# Minibinder mutants against the Tateyamaria DUF1993 domain-containing protein

The target is a DUF1993 domain-containing protein from Tateyamaria; the sequence may be one domain of it.

Target: MDLYDATIPPLKRLTDAVGRLLDCLDDPARLEERLAPDSFTAAEHFCVALGYVARTVMPLMGDEVPEMPMDTDPGAILALAHDMRFLLDQLDRSALDGAERRKISHVAGEAELTQTGRDYALLYALPNAQFHLTLAYATVRMAGARVGKGDLDGFHIYSPGTSLVSDTPLN

Starting minibinder: EFNIWELASFSAEELEEFIKKELKRFTYYGLYLIYALLKHMDPEIFSKPNFKNKEELLEFVRKALIELRRRRR

This is the structural model for those sequences.
Amino acid sequence: MDLYDATIPPLKRLTDAVGRLLDCLDDPARLEERLAPDSFTAAEHFCVALGYVARTVMPLMGDEVPEMPMDTDPGAILALAHDMRFLLDQLDRSALDGAERRKISHVAGEAELTQTGRDYALLYALPNAQFHLTLAYATVRMAGARVGKGDLDGFHIYSPGTSLVSDTPLN
Amino acid sequence: EFNIWELASFSAEELEEFIKKELKRFTYYGLYLIYALLKHMDPEIFSKPNFKNKEELLEFVRKALIELRRRRR
């Protein structure tokens, strides 16, 4: 599987998932919730997840990543998702020519890292994009949003009222 | 639908309609990423690293799209 096929479709699905999860919210206040006092809010997690579209693609093209916005208004998050999906739709395979072995230097927290484009995308950028998307999902769900695994992954389908857990407590 | 890599296939009117109807609704960040993609495709088009506001960036992206289309026809 070449690098384009391993990165662009997953990123497109991530942008679709953000839009889908936001559409499921009956109350935008759920976006202001956080899993712990020192955690991002759900809205901030969504913003960072979308920012990983640019943080994946731009270094793979040999370009610098522009500063990511942190506008947590629900309309702003949707607009960002649309813009990121548009960018992904414009990427031709040739935009990633030479990316797989290009050395990408970046900072993760205080860590200074240098990775090949393949390792950067598959071991760092995509997993971090998914981390933030999943935490945004978990945060809004814990705050009361009626969202399930299919709303996150776009594959699973459950009948209304289906429970995946026993009525009897485990352990 | 719109594909920057196929700009040569667009009439001048089609490109202006895209700019007027679609490009204006983008966020500043989204426009900047389009600018970065265009600069990647043809580095000679853009050399300005900073933009005062979204309107200034939009005008640069508009000009870059028109010029890129012209060069590729």

Structures and binding outcomes on this page are all computed, not measured, so every effect on binding is a prediction.

## R25→H, Y32→W, L33→Y

The predicted affinity conferred by R25→H, Y32→W and L33→Y together trails that of the best design so far, here the starting design, which stays in place. In helix 2, binder L33 packs on the target's A54, M58, P66, M84 and L87; Y33 keeps only M84 and L87 and adds V57. Binder Y32 packs on target P66, while W32 sits on M58 instead. In helix 1, H25 loses a faint contact with target H82. The larger side chains at 32 and 33 may fit this surface less well, but the three changes can't be separated.

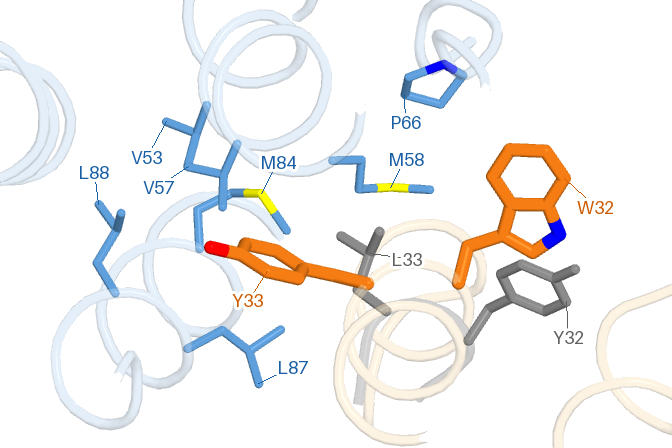
L33→Y and Y32→W beside target residues M58, P66, M84 and L87, with old side chains in gray, new ones in orange and the target in blue. Dashes in these pictures mark polar contacts in a single prediction; a bond that most other predictions lack is treated as absent in the text.

## R25→M, F26→E, L33→M

When introduced into this binder, R25→M, F26→E and L33→M are predicted to impair binding to the target by a wide margin, so the starting design remains the best. Before the changes, loop residue F26 packs on the target's H82, D83 and F86, and L33 fills the patch described above. The mutant has no reliable modelled arrangement, so its new contacts can't be read. One plausible factor is E26, which puts a negative charge where an aromatic ring sits next to the target's acidic D83.

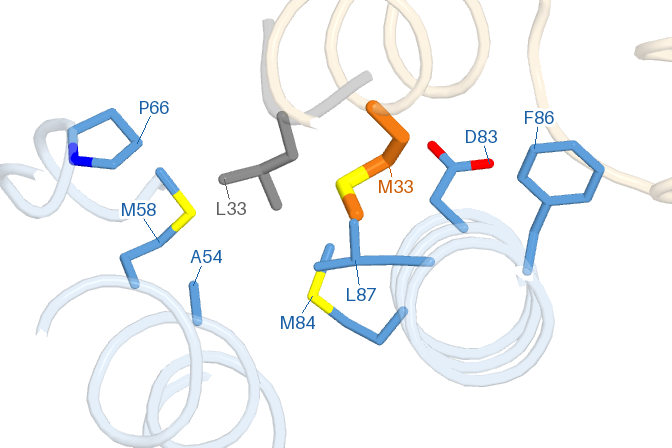
L33→M laid onto the earlier design's pose, near target residues A54, M58, P66, M84 and L87.

## L33→A

In our computational screen, L33→A is predicted to strengthen binding, and A33 is carried forward in the new best design so far. The small side chain keeps only target L87 out of the five residues L33 touches. Around it, binder Y32 gains M58, L37 gains L91, and K39 forms a salt bridge with target D63. Some contacts go: F18 leaves F86, Y29 leaves P69 and A36 leaves M58. As the only change, A33 gets the credit; its small size may let neighboring side chains settle better.

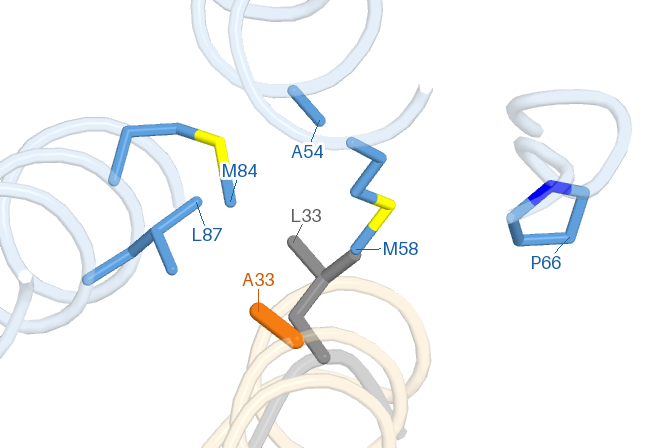
L33→A near target residues A54, M58, P66, M84 and L87.

## F18→K, F26→M, K48→R

The predicted affinity conferred by F18→K, F26→M and K48→R roughly equals that of the best design so far, which is kept. M26 still packs on the target's D83 and F86, as F26 does. In helix 1, F18 only grazes target F86, and K18 has no steady contact; loop residue 48 has none either way. Methionine is also large and nonpolar, which may be why it can stand in for phenylalanine here.

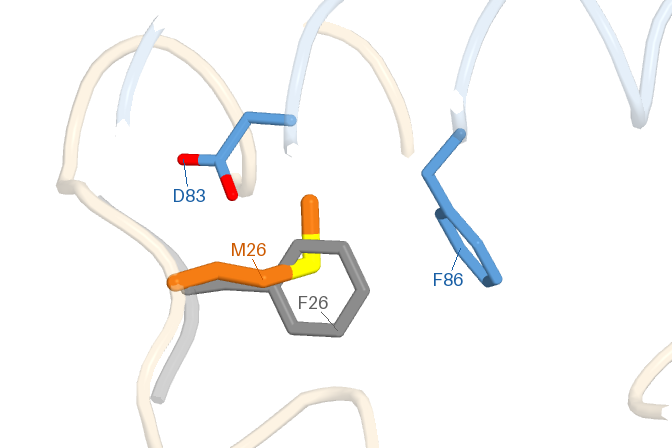
F26→M near target residues D83 and F86.

## F2→V, Y32→F, H40→Y

When introduced into this binder, F2→V, Y32→F and H40→Y are predicted to impair binding to the target severely, and the best design so far is unchanged. In the N-terminal loop, V2 keeps its backbone hydrogen bond to target Q90 but loses F2's packing on F86. F32 packs on M58 and P66 just as Y32 does. Y40, near the end of helix 2, even gains contacts: packing on M61 and hydrogen bonds at S94 and A95. The smaller V2 may cost something, but the contacts don't explain so large a drop.

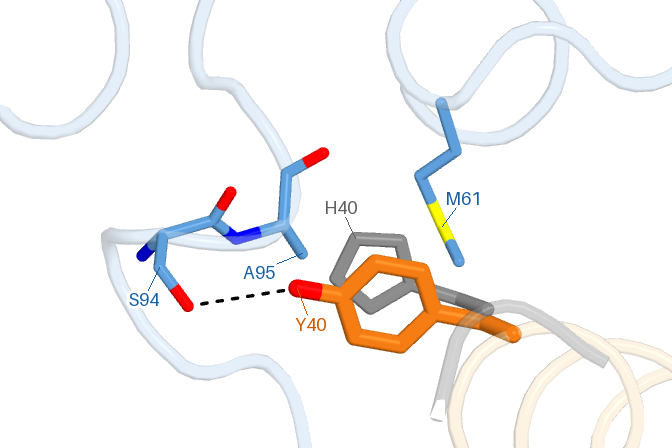
H40→Y near target residues M61, S94 and A95.

## N3→D, Y29→P, A36→L

In our computational screen, N3→D, Y29→P and A36→L are predicted to strengthen binding as a set, and all three join the best design so far. At the start of helix 2, Y29 packs on the target's A54, V65, P66, M68, L80 and M84; P29 keeps a smaller patch of M68, L80 and P69. Further along the helix, A36 touches D63, and L36 reaches M58 as well. D3 grazes Q90 much as N3 does. The longer nonpolar side chain at 36 may help, but no mutant isolates any of the three.

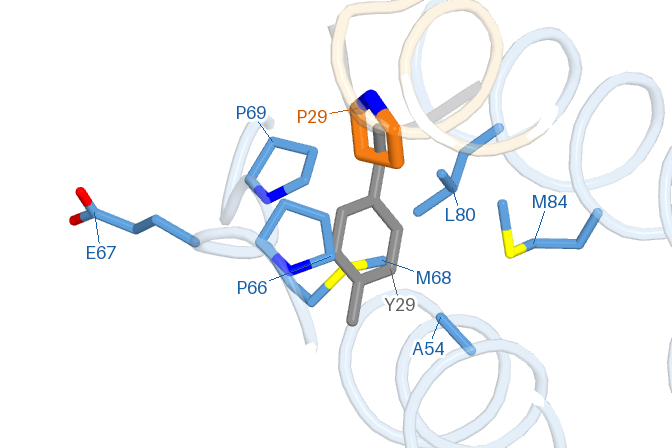
Y29→P near target residues P66, M68, P69, L80 and M84.

## A33→V, I34→R

The predicted affinity conferred by A33→V and I34→R trails that of the best design so far by a wide margin, so neither is kept. Both new side chains gain contacts in helix 2: V33 adds target F86 to L87, and R34 forms a salt bridge with D83 while still packing on F86. Meanwhile binder residues F2 and I4 lose their backbone hydrogen bonds to target Q90. The added bulk and charge may disturb how the loop sits, outweighing the new salt bridge.

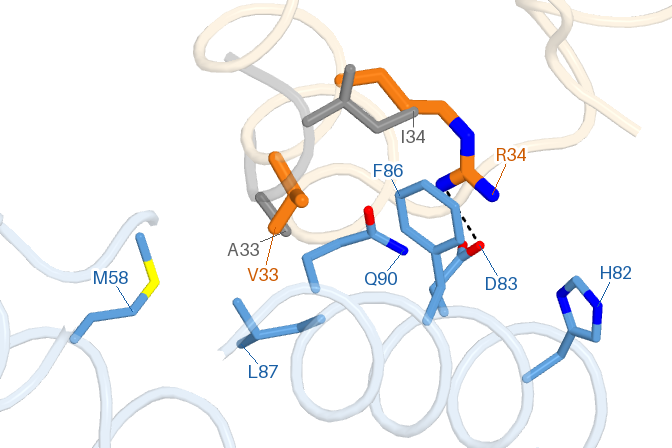
A33→V and I34→R near target residues D83, F86, L87 and Q90.

## F26→R, G30→N, Y32→H

When introduced into this binder, F26→R, G30→N and Y32→H are predicted to impair binding to the target heavily, and the best design so far stands. F26 packs on the target's D83 and F86, G30 lies lightly against D83 and M84 in helix 2, and Y32 packs on M58 and P66. The model gives no trustworthy placement for the mutant, so the fate of these contacts is unknown. Replacing two large aromatic side chains with more polar ones may weaken the nonpolar packing.

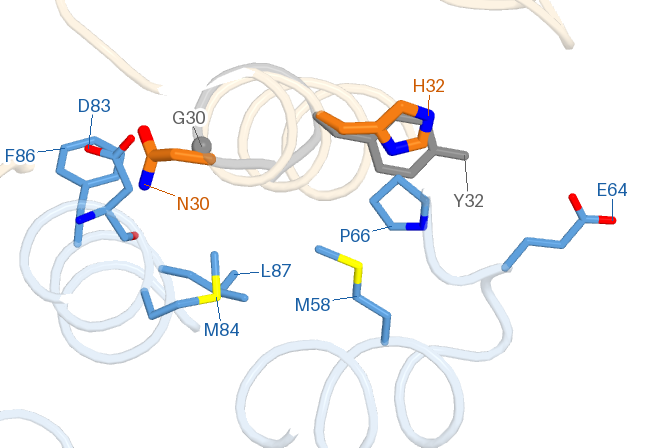
Y32→H and G30→N laid onto the earlier design's pose, near target residues M58, P66, D83 and M84.

## I4→S, Y32→L, L37→Y

In our computational screen, I4→S, Y32→L and L37→Y are predicted to weaken binding greatly, and none is carried forward. Loop residue I4 packs on target Q90 and bonds to it through its backbone; S4 merely grazes D89. L32 keeps P66 but loses M58, and Y37 keeps Q90 but loses L87 and L91. The whole binder shifts, and the contacts of F2 with F86 and Q90 disappear along with W5's hydrogen bond to the backbone of Q90. Less nonpolar surface at position 4 may loosen the loop, though the changes can't be told apart.

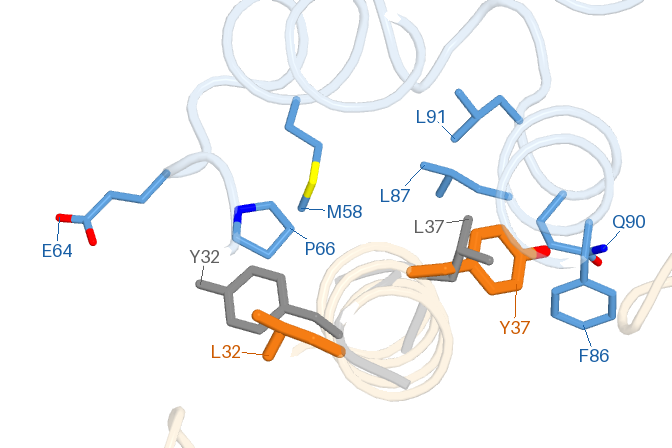
L37→Y and Y32→L near target residues M58, P66, L87, Q90 and L91.

## Y32→K

The predicted affinity conferred by Y32→K falls far below that of the best design so far, which keeps Y32. The lysine still packs on target P66 but no longer on M58. Elsewhere, binder W5 loses D92 and Y28 loses P66, while F18 gains F86. This is a single change, so the predicted loss belongs to it: a charged, flexible chain is probably a poor substitute for an aromatic ring against methionine and proline.

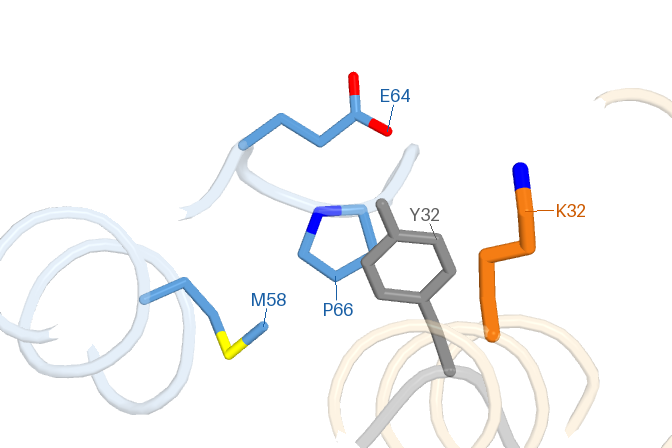
Y32→K near target residues M58, E64 and P66.

## F26→V, Y32→V, A33→R

When introduced into this binder, F26→V, Y32→V and A33→R are predicted to impair binding to the target strongly, leaving the best design so far as it was. The residues replaced pack on the target's D83 and F86 (F26), M58 and P66 (Y32), and L87 (A33). No dependable complex is modelled for the mutant, so its contacts can't be compared. The changes shrink two aromatic side chains and put a long, charged one where alanine meets a leucine, which may be a poor match.

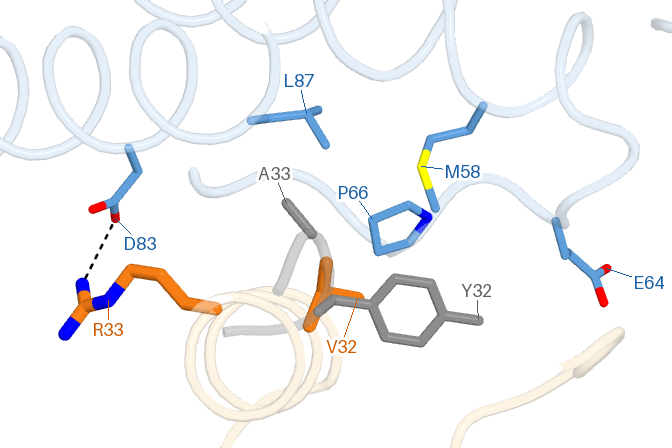
Y32→V and A33→R near target residues M58, P66, D83 and L87.

## A33→V

In our computational screen, A33→V is predicted to weaken binding by a large amount, so A33 stays. V33 touches more of the target than A33 does, adding M58 and F86 to L87. Around it, though, Y32 loses M58, L37 loses L87 and W5 loses D92, while H40 gains a hydrogen bond to D63. With nothing else changed, the likely reading is that even this modest extra bulk crowds out better-placed neighbors.

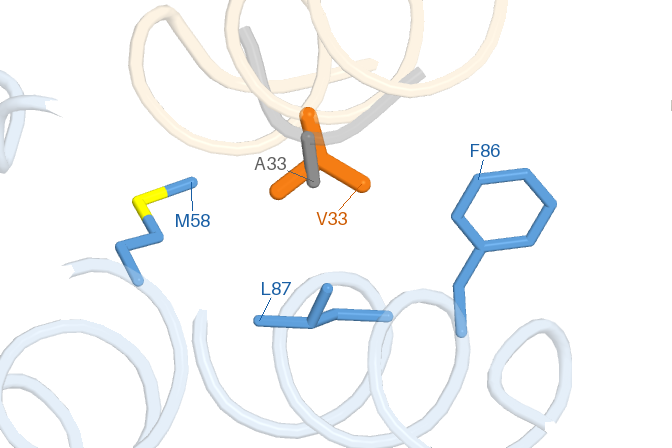
A33→V near target residues M58, F86 and L87.

## F26→L, P29→E, L36→Q

The predicted affinity conferred by F26→L, P29→E and L36→Q trails that of the best design so far by a wide margin, and none is kept. L26 holds F26's contacts with the target's D83 and F86. Q36 keeps M58 and D63, adds P66, and hydrogen-bonds to the backbone of E64. E29, however, keeps only P69 and loses M68 and L80. A charged side chain suits those nonpolar residues poorly, so E29 is a reasonable suspect, though not an isolated one.

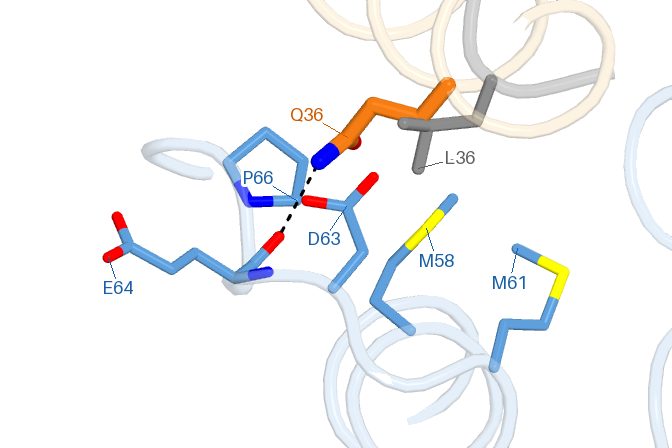
L36→Q near target residues M58, D63, E64 and P66.

## E44→D

When introduced into this binder, E44→D is predicted to have next to no effect on binding to the target, and the best design so far keeps E44. Loop residue 44 has no steady contact with the target before or after. A few distant contacts do vary, such as F18 gaining target F86 and W5 losing D92. The change preserves the charge and lies away from the interface, which fits the flat result.

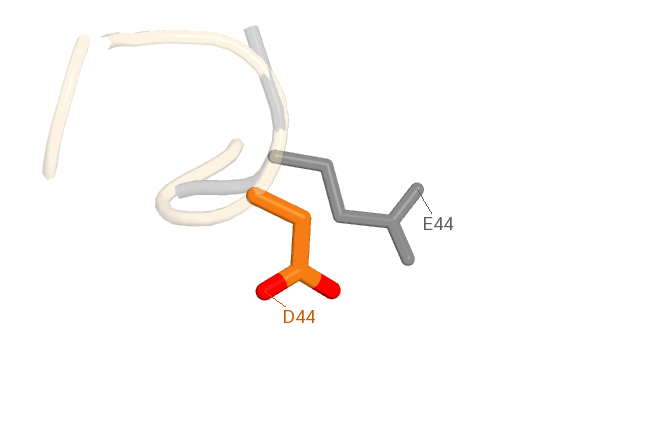
E44→D with the old binder laid onto the new pose, where no target residue is close enough to be drawn.

## Y28→L, G30→A, L37→Y

In our computational screen, Y28→L, G30→A and L37→Y are predicted to weaken binding markedly, and the best design so far holds. All three positions are in helix 2: Y28 packs on target P66, G30 lies lightly against D83 and M84, and L37 packs on L87, Q90 and L91. The mutant's modelled position is too uncertain to show what replaces these contacts. Tyrosine may be too large or too polar at 37, but the test doesn't single it out.

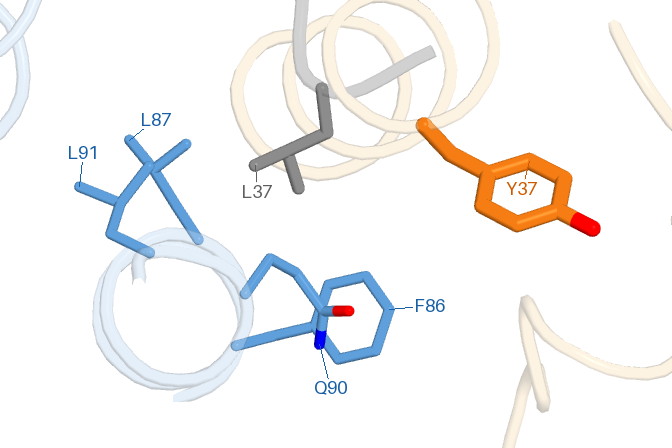
L37→Y near target residues F86, L87, Q90 and L91.

## I4→L, L36→V

The predicted affinity conferred by I4→L and L36→V exceeds that of the best design so far, and both changes are carried forward. L4 keeps its packing and backbone hydrogen bond at target Q90 and adds F86. V36 keeps M58 and D63 and adds M61. Nearby, the side chain of Y32 now hydrogen-bonds to the backbone of E64, and H40 packs on M61. F2 loses its contacts with F86 and Q90. Both new side chains stay nonpolar, which plausibly suits the phenylalanine and methionines they meet; their shares of the gain are unknown.

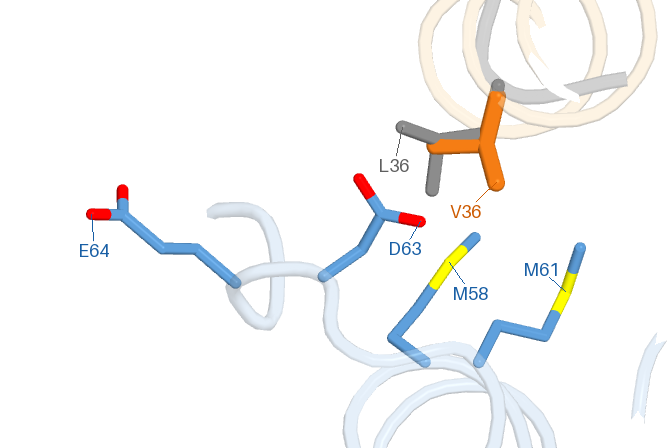
L36→V near target residues M58, M61, D63 and E64.

## H40→L

When introduced into this binder, H40→L is predicted to impair binding to the target, so H40 is retained. The histidine packs on the target's M61, S94 and A95 and hydrogen-bonds to D92 and S94. L40 only skims M61, L91 and A95. Y32 also loses its hydrogen bond to the backbone of E64, while F2 regains its backbone bond to Q90. Leucine can't form side-chain hydrogen bonds, which probably accounts for much of this single change's predicted cost.

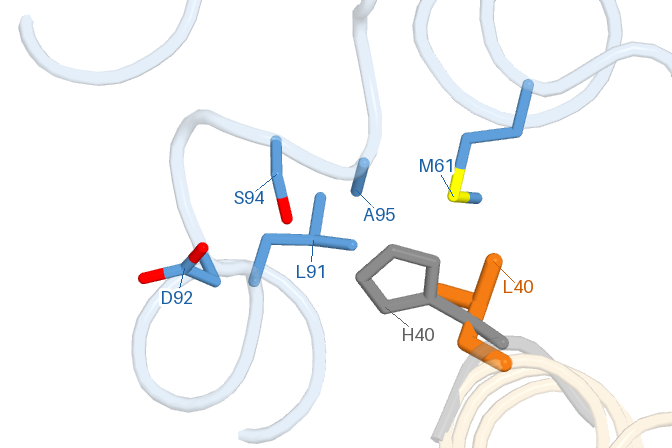
H40→L near target residues M61, D92, S94 and A95.

## P29→F, L37→R

In our computational screen, P29→F and L37→R are predicted to weaken binding drastically, and neither is adopted. F29 spreads over the target's A54, P66, M68, P69 and M84, more than P29 covers. R37 loses L87 and L91 and just grazes Q90. The binder shifts, and both L4's backbone hydrogen bond to Q90 and W5's side-chain bond to the backbone of Q90 are lost. Charge at 37 probably sits badly against the leucines, though F29 may contribute.

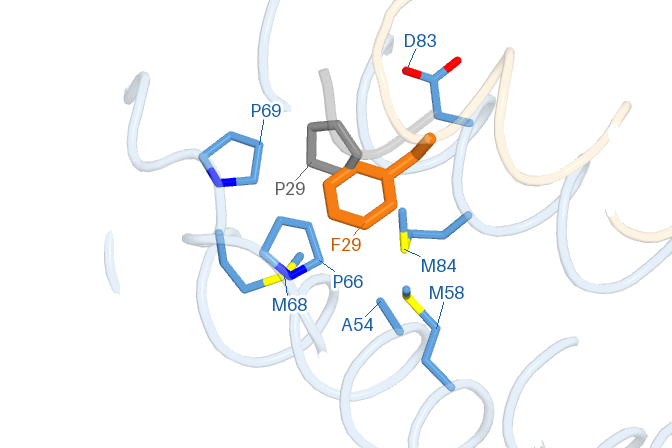
P29→F near target residues A54, P66, M68, P69 and M84.

## The overall best design

The overall best is the I4→L, L36→V mutant. Relative to the start it carries N3→D, I4→L, Y29→P, L33→A and A36→V, and it is predicted to bind far better.

Final design: EFDLWELASFSAEELEEFIKKELKRFTYPGLYAIYVLLKHMDPEIFSKPNFKNKEELLEFVRKALIELRRRRR

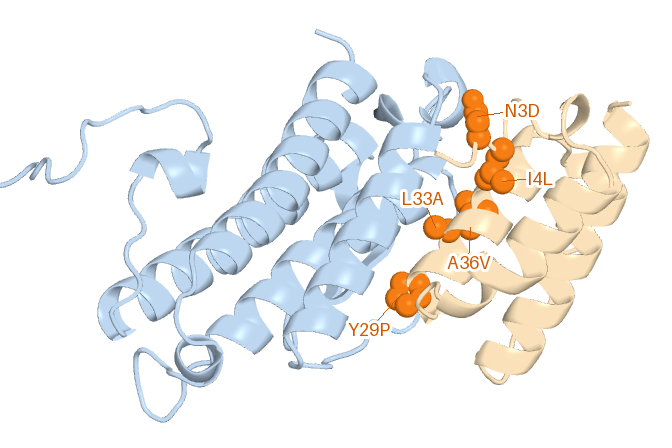
The whole final complex, with the target in pale blue, the binder in pale orange and the side chains that differ from the start as orange spheres.

## What this target wants from a binder

The predictions favor a helix that lays mostly nonpolar side chains across the target's M58, P66, F86 and L87. Position 33 gives the clearest lesson: alanine beats leucine, and valine alone is much worse despite touching more. Contact number is therefore a poor guide here. Position 32 favors tyrosine; lysine alone is costly, and every other replacement tried also falls short, though always alongside other changes.

Position 37 appears to want leucine against L87, Q90 and L91, since tyrosine and arginine appear only in mutants that lose badly. Position 36 appears to suit a nonpolar side chain near M58 and M61, and valine is in the best design. Proline at 29 also belongs to that design, while glutamate and phenylalanine there come with large losses. None of these three positions is tested alone.

At the edges, polar groups earn a place. H40 is favored over leucine near D92 and S94, and K39 pairs with D63. In the loops, L4 and W5 hold Q90, and position 26 seems to need a large nonpolar side chain facing D83 and F86: methionine is tolerated, while leucine's result is clouded by its companions.

The predictions advise against bulk at 33 and against charge in the middle of the helix. The target's acidic residues may make arginine look attractive there, but the salt bridge from R34 to D83 comes in a mutant predicted to be far worse.